Interviewer: This site on a J domain-containing protein from Dentipellis sp. KUC8613 mixes greasy side chains, charges and exposed backbone. How can a nanobody cover the first while satisfying the polar groups?

The target: MYDTLWAYISGSSLKFNMIGWPIAIGAEGPEELTHSAIQSFVLDSRYAEGKTDRERLREAIKMWHPDKFNQRLAGRIDEEDRIMVKDGVDAVSQVLNNLLTTPGGSP

The starting nanobody: QVQLQESGGGLVQAGGSLRLSCAASGGISGIFLMAWFRQAPGKAREFAAGIVVTLRLGDYEDSVKGRFTISRDNAKNTMYLQMNSLKPEDTAVYYCAASKDDDIGRQRGQGSYDYWGKGTQVTVSS

Computed backbone of the complex, before any changes:
């Protein structure tokens, strides 16, 4: 069996660690999706490309919003990982929304 | 408004490696699919590798599977294609493409992509 995206999509077998979580390294569980890890990744000043922190946060929120994520991918998640992935998406979304409502993005 | 800029192409001997980069800028909000297509001399442009931006999995055309690895750095909005064990038949112009379309099932079709780079030449000498 070759490792193609389509095998996992068609088989509804995506695992948690196959999601490109917004942190610097891959995650094996939701506990790794911390406020500091997400903030450091999403707001890394080396890659701002002239965008404000708020602009970058709004782009990330669009990508990780639970409604949009679920529409695109929830039905493609392996049954064993569905709760863990839901928890991850909720954690990411909560951190991003918290960062958006905190002026200046303090540490 | 999305601008895609490829880099990293060049001349390499067979068996060598190259790493292509595709930097995305401008109105990139909502990009969901990204891919590398290639066009060899006298041939049609064809899918080489693709990725969904929220997944760590790549999709690959059979002739590059196991030799090419696609990846994306979401923080940089940059997609990469690591090309190992290069063969003369890999000689082509490589194009970066992006789409805001939600339909993952059409990722291999170049008609699914609205935004294209100008391409970078890869030449593999025998």
């Amino acid at each position: 069996m070759y490792d193609t995206l389509w095998a996992y999509i068609s088989g509804s077998s995506l695992k948690f660690n196959m999601i490109g979580w917004p942190i610097a390294i891959g995650a094996e569980g939701p506990e790794e999706l911390t406020h500091s890890a997400i903030q450091s990744f999403v707001l890394d000043s080396r890659y701002a490309e002239g965008k404000t922190d708020r602009e970058r946060l709004r782009e990330a929120i669009k990508m990780w919003h639970p409604d949009k994520f679920n529409q695109r991918l929830a039905g493609r998640i392996d049954e064993e990982d569905r709760i863990m992935v839901k928890d991850g998406v909720d954690a990411v979304s909560q951190v991003l929304n918290n960062l958006l409502t905190t002026p200046g993005g303090s540490p | 408004q999305v601008q895609l800029q490829e880099s990293g192409g060049g001349l390499v001997q067979a068996g060598g490696s190259l790493r292509l980069s595709c930097a995305a800028s401008g109105g990139i909000s909502g990009i969901f699919l990204m891919a590398w297509f290639r066009q060899a001399p006298g041939k049609a442009r064809e899918f080489a590798a693709g990725i969904v931006v929220t997944l760590r999995l790549g999709d690959y055309e059979d002739s590059v599977k196991g030799r090419f690895t696609i990846s994306r750095d979401n923080a940089k909005n940059t997609m990469y294609l690591q090309m190992n064990s290069l063969k003369p038949e890999d000689t082509a112009v490589y194009y970066c493409a992006a789409s805001k379309d939600d339909d993952i099932g059409r990722q291999r079709g170049q008609g699914s992509y609205d935004y294209w780079g100008k391409g970078t030449q890869v030449t593999v000498s025998s």

Designer: Every structure and outcome here is a computed prediction, not a measurement. Numbering runs sequentially along each chain, not by an antibody scheme. The starting binder, our current lead, pairs CDR2 backbone with target Leu5, Met18 and Gly20, while CDR1 and CDR3 touch target Arg72.

Interviewer: Binder Gly30 in CDR1 grazes target Arg72. In CDR2, Arg56 pairs backbones with target Met18, and Asp59 brushes target Thr4 to Trp6. Do p.Gly30Trp, p.Arg56Ile and p.Asp59Phe together impair binding?

Designer: Yes, predicted binding is badly impaired, with no reliable pose. Three hydrophobic replacements remove flexibility and charge at once, so none can be singled out.

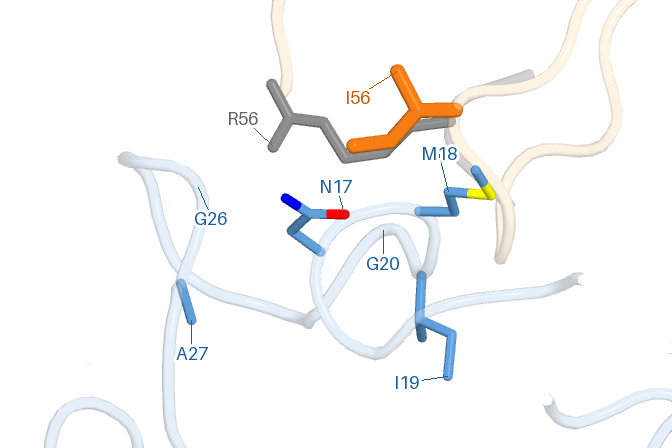
The p.Arg56Ile edit near target Met18, Ile19 and Gly20, with the old side chain gray, the new orange and the target blue. Each close-up shows one of several predicted models, with close polar atoms joined by dashes; the discussion ignores those that don't recur across predictions.

Interviewer: Binder Leu55 in CDR2 rests on target Leu14, Ile19 and Leu73. Weaker or stronger with p.Leu55Ile?

Designer: Much weaker, as modelled, and no convincing complex forms. Isoleucine is just as greasy but branches nearer the backbone, so shape probably matters here.

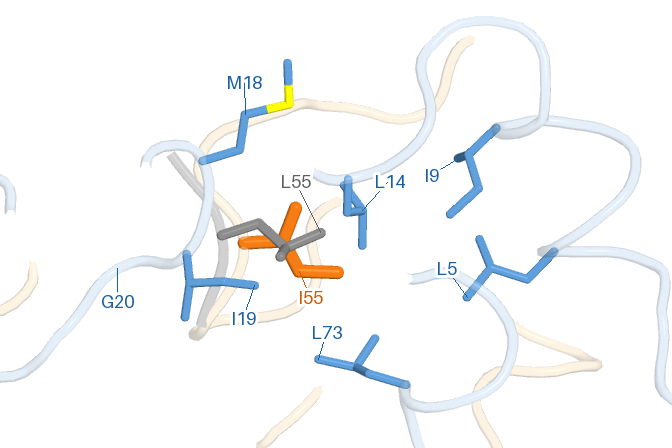
The p.Leu55Ile edit among target Leu14, Ile19 and Leu73.

Interviewer: Binder Gly26 has no steady contact, Thr54 touches target Gly20, Met63 and Trp64, and Asp102 salt-bridges target Arg72. Your verdict on p.Gly26Asp, p.Thr54Trp and p.Asp102Ser?

Designer: Neutral; predicted binding is flat, so the lead stays. Binder Trp54 adds target Lys68, Phe69, Arg72 and Leu73, plus a hydrogen bond to the Met63 backbone. Binder Asp26 finds no partner, and Ser102 loses the salt bridge. Gains and losses may cancel.

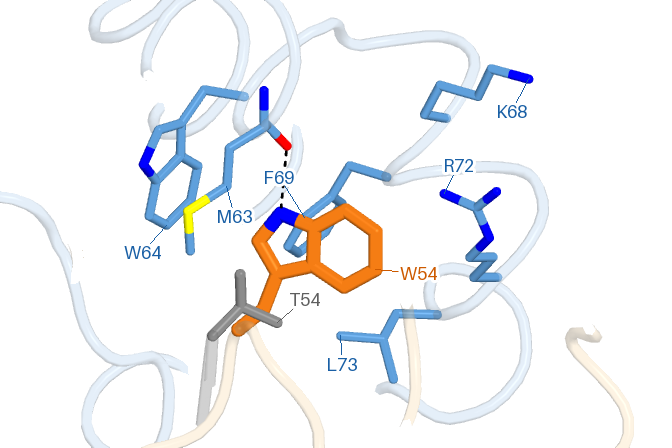
The p.Thr54Trp edit beside target Met63, Trp64 and Phe69.

Interviewer: Binder Phe32 leans on target Arg72, Gly58 pairs backbones with target Leu5, and Asp59 skims target Trp6. Say we introduce p.Phe32Tyr, p.Gly58Leu and p.Asp59Phe. Gain, loss or no real change?

Designer: A large predicted loss, leaving no dependable pose. Bulk at binder positions 58 and 59 could crowd the backbone pairing, though the edits aren't separated.

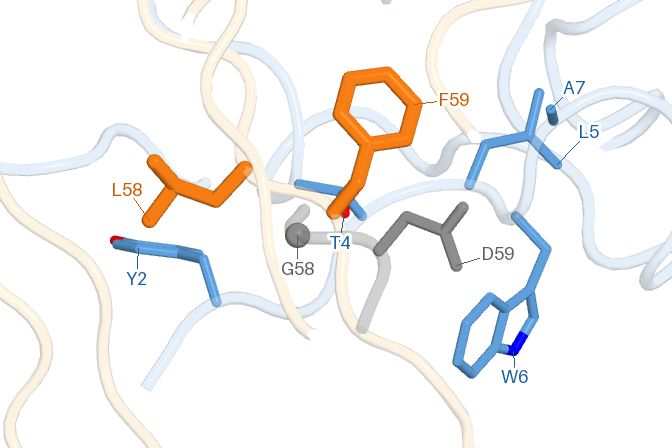
The p.Asp59Phe and p.Gly58Leu edits near target Thr4, Leu5 and Trp6.

Interviewer: Binder Gly30 and Asp102 border target Arg72, and Leu55 meets target Leu14, Ile19 and Leu73. Do p.Gly30Ser, p.Leu55Tyr and p.Asp102Arg impair binding?

Designer: Yes, severely in the prediction, which cannot place this mutant confidently. Tyrosine may be too large for the leucine's spot, and arginine would face a like charge. Either could contribute.

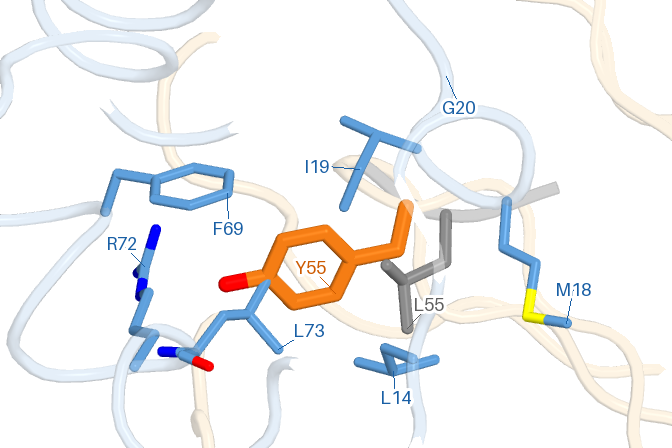
The p.Leu55Tyr edit overlaid on the lead's pose, near target Leu14, Ile19 and Leu73.

Interviewer: Binder Arg108 in CDR3 has no lasting target contact. Weaker or stronger with p.Arg108Leu?

Designer: Predicted to be far weaker, without a trustworthy pose. The contacts don't explain it; perhaps arginine supports the loop's conformation.

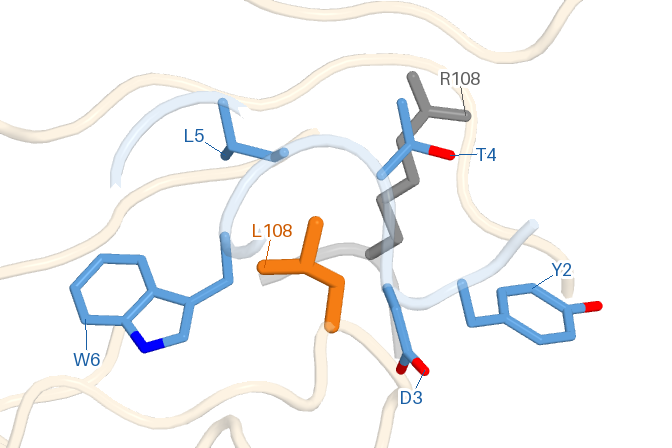
The p.Arg108Leu edit near target Asp3, Thr4 and Leu5.

Interviewer: Binder Ser29 in CDR1 grazes target Glu59 and Lys62, Phe32 touches target Arg72, and Thr54 lies against target Met63 and Trp64. How do you judge p.Ser29Tyr, p.Phe32Tyr and p.Thr54Met?

Designer: Neutral; computed binding barely moves, and we keep the lead. The pose shifts. Binder Tyr29 hydrogen-bonds to the backbone of target Phe41 and Val42, Tyr32 stays on target Arg72, and Met54 reaches target Phe69. Extra contacts needn't mean a better fit.

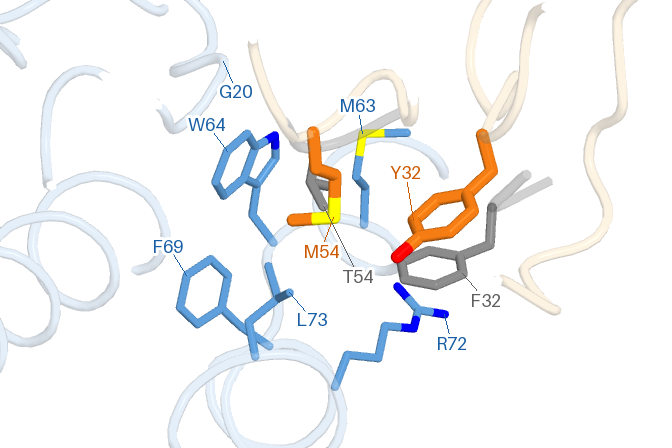
The p.Thr54Met and p.Phe32Tyr edits near target Met63, Phe69 and Arg72.

Interviewer: Binder Asp59 only brushes target Thr4, Leu5 and Trp6. Suppose we make p.Asp59Leu alone. Gain, loss or neither?

Designer: A heavy predicted loss, with no settled pose. Both mutants carrying phenylalanine there fare similarly, suggesting that this position needs the carboxylate despite its light contact.

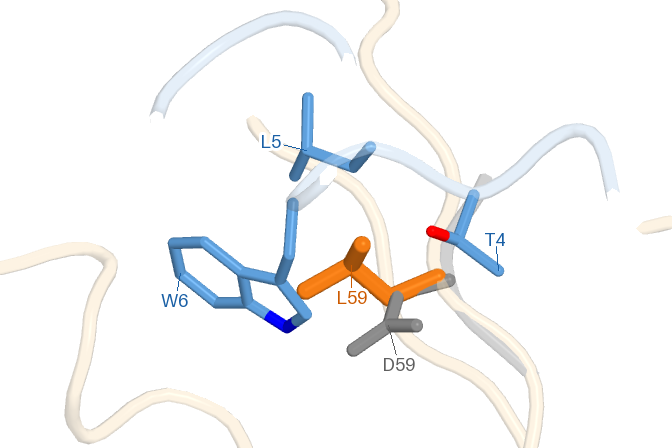
The p.Asp59Leu edit overlaid on the lead's pose, near target Thr4, Leu5 and Trp6.

Interviewer: Binder Phe32 sits against target Arg72. Does p.Phe32Tyr by itself impair binding?

Designer: No, it improves predicted binding, and this mutant becomes the current lead. The ring keeps target Arg72 and adds Met63. A hydroxyl may suit this partly polar spot, although no specific hydrogen bond appears.

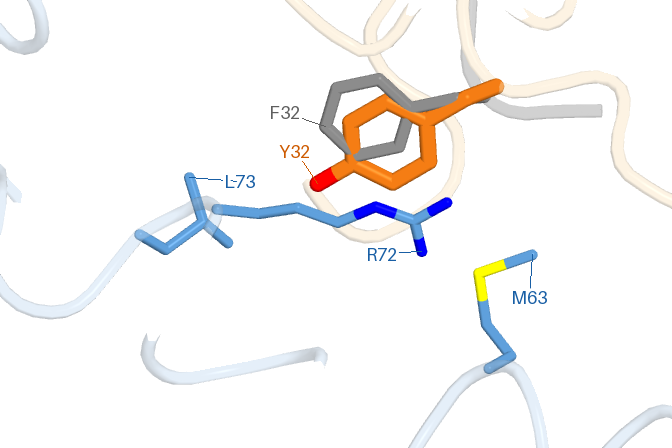
The p.Phe32Tyr edit beside target Met63 and Arg72.

Interviewer: In this lead, binder Leu55 touches target Leu5, Leu14, Ile19 and Leu73, Leu57 touches target Leu5, Tyr8 and Met18, and Asp59 hydrogen-bonds to the target's Trp6 backbone. Weaker or stronger with p.Leu55Gln, p.Leu57Pro and p.Asp59Ser?

Designer: Far weaker in the model, which finds no credible pose. Lost hydrophobic packing, a constrained backbone and a missing carboxylate are all plausible causes.

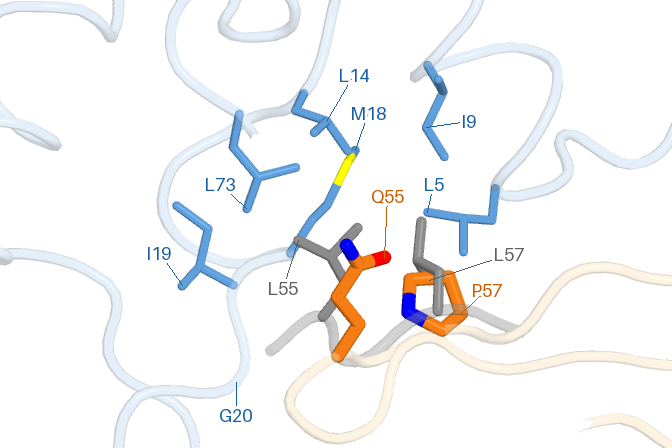
The p.Leu55Gln and p.Leu57Pro edits overlaid on the lead's pose, near target Leu5, Leu14 and Met18.

Interviewer: Binder Val52 in CDR2 contacts target Leu5. What verdict for p.Val52Thr?

Designer: Strongly unfavourable; predicted binding drops and the pose becomes uncertain. Threonine swaps a methyl for a hydroxyl, which probably sits poorly against leucine.

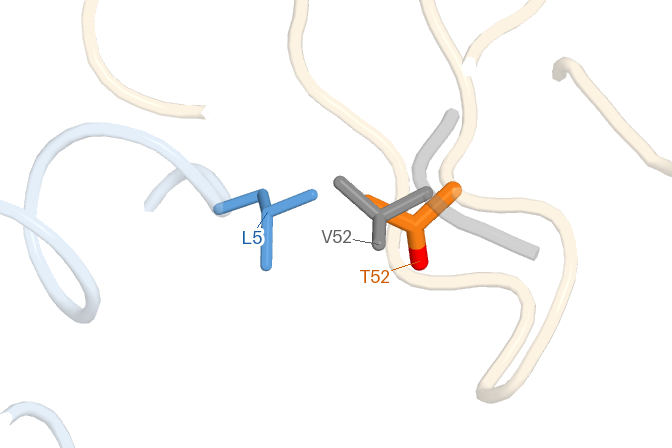
The p.Val52Thr edit overlaid on the lead's pose, beside target Leu5.

Interviewer: Binder Ser29 now has no steady contact, Val52 meets target Leu5, and Thr54 meets target Gly20, Met63 and Trp64. Say we combine p.Ser29Phe, p.Val52Pro and p.Thr54Met. Gain, loss or no real change?

Designer: A large predicted gain, and all three carry forward into the current lead. Binder Phe29 nestles against target Phe41, Val42, Glu59 and Ala60. Pro52 stays on target Leu5, while Met54 keeps its backbone bond to target Gly20 and adds Phe69.

The pose shifts, letting binder framework Asn74 hydrogen-bond to the backbone of target Trp21 and Ile23. Binder Tyr32 leaves target Arg72, and both CDR2 leucines leave target Leu5. Broader hydrophobic burial and a stiffer loop may help, but the credit is shared.

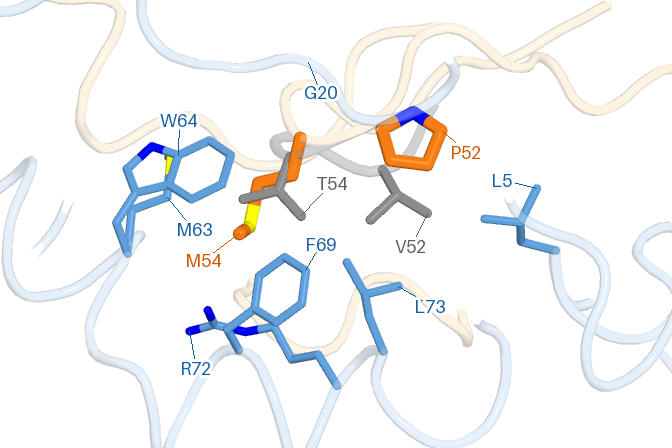
The p.Thr54Met and p.Val52Pro edits near target Leu5, Met63, Trp64 and Phe69.

Interviewer: Binder Arg56 lies along target Met18 to Gly20, hydrogen-bonding to the Asn17 and Met18 backbone. Does p.Arg56Tyr impair binding?

Designer: No; predicted binding is left intact, and the lead is unchanged. Tyrosine loses the target Asn17 bond but keeps the packing and backbone pairing, which seem to matter more than charge.

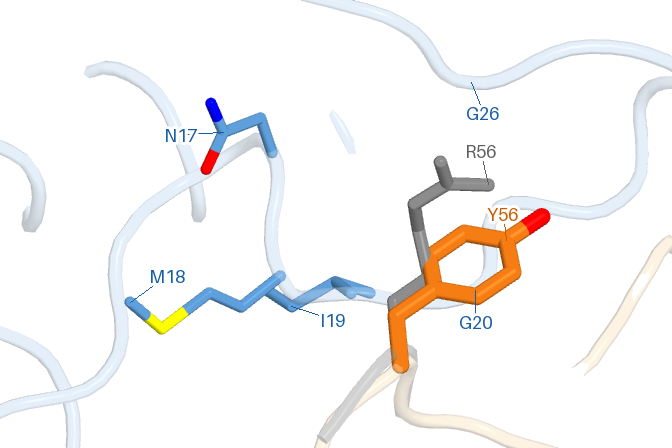
The p.Arg56Tyr edit alongside target Asn17, Met18, Ile19 and Gly20.

Interviewer: Binder Phe29 covers target Phe41, Val42, Glu59 and Ala60, Met54 reaches target Phe69, and Gln107 in CDR3 grazes target Asp3. Weaker or stronger with p.Phe29Ser, p.Met54Thr and p.Gln107Gly?

Designer: Much weaker, by prediction. Binder Ser29 keeps only target Glu59, Thr54 loses target Phe69, and Gly107 skims target Leu5. Framework contacts with target Ile23, Ala24 and Tyr47 also go. The larger side chains at 29 and 54 probably matter, though the third edit clouds that inference.

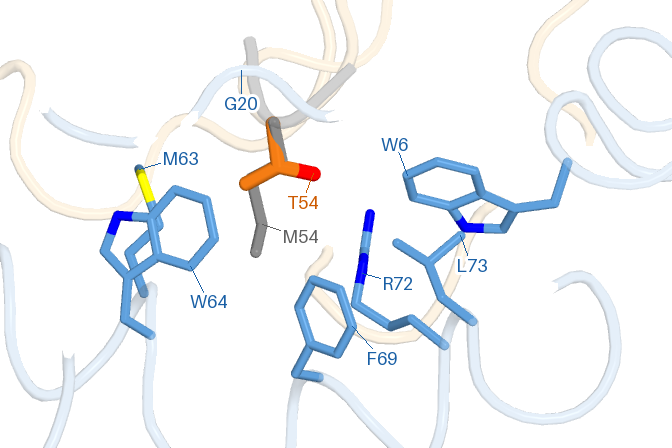
The p.Met54Thr edit near target Met63, Trp64 and Phe69.

Interviewer: Binder Tyr32 now rests on target Met63. Your verdict on p.Tyr32Phe?

Designer: Very unfavourable; modelled binding falls. Phenylalanine touches both target Met63 and Arg72, but binder Asp102 loses its backbone hydrogen bond to Arg72, and binder Asn74 leaves target Ala24. The hydroxyl may help position the loops; the ring's own contacts don't explain the drop.

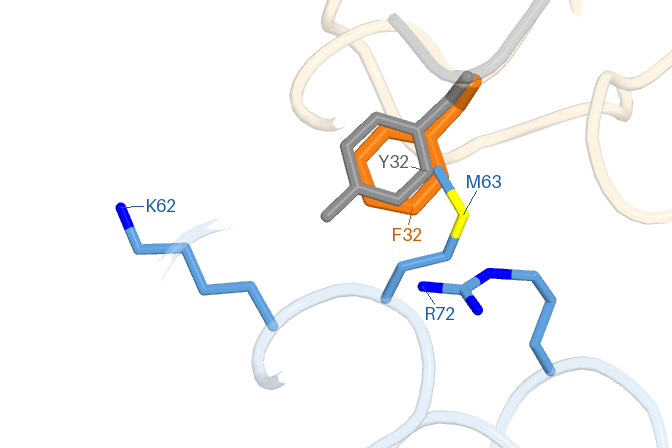
The p.Tyr32Phe edit near target Lys62, Met63 and Arg72.

Interviewer: Binder Gly26 in CDR1 lightly touches target Tyr47 and Glu49. With p.Gly26Leu, gain, loss or no real change?

Designer: No real predicted change, so the lead stands. Leucine settles against target Glu49, a charged partner that probably offers it little, while small contacts elsewhere come and go.

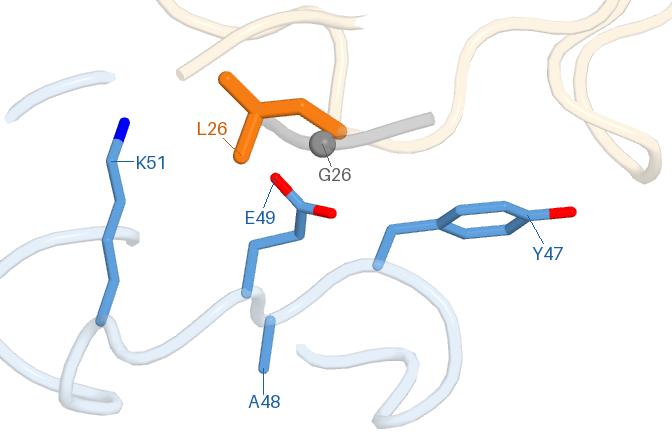
The p.Gly26Leu edit near target Tyr47 and Glu49.

Interviewer: Which design comes out best overall?

Designer: The one carrying p.Ser29Phe, p.Phe32Tyr, p.Val52Pro and p.Thr54Met. It has a confidently modelled interface and is predicted to bind far better than the start.

Its sequence: QVQLQESGGGLVQAGGSLRLSCAASGGIFGIYLMAWFRQAPGKAREFAAGIPVMLRLGDYEDSVKGRFTISRDNAKNTMYLQMNSLKPEDTAVYYCAASKDDDIGRQRGQGSYDYWGKGTQVTVSS

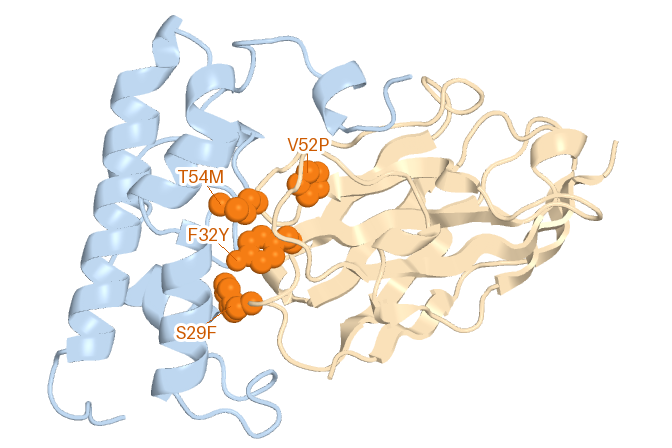
The whole final complex, with the target pale blue, the binder pale orange and side chains differing from the start as orange spheres.

Interviewer: So what does this target want from a binder?

Designer: The predictions favour well-fitted hydrophobic side chains around a CDR2 backbone paired with target Met18 and Gly20. They keep binder Leu55 against target Leu14 and Leu73, and Tyr32, with its hydroxyl, on target Met63. As a set, they favour Phe29 on target Phe41 and Val42, nonpolar Pro52 on target Leu5, and Met54 on target Met63, Trp64 and Phe69.

Binder Asp59 and Arg108 are best retained, and Asp102 complements target Arg72, while positions 26 and 56 tolerate some change. The predictions argue against isoleucine at 55, threonine at 52, phenylalanine at 32, and leucine at 59 or 108. Even a conservative swap or a lightly touching residue can decide the modelled fit.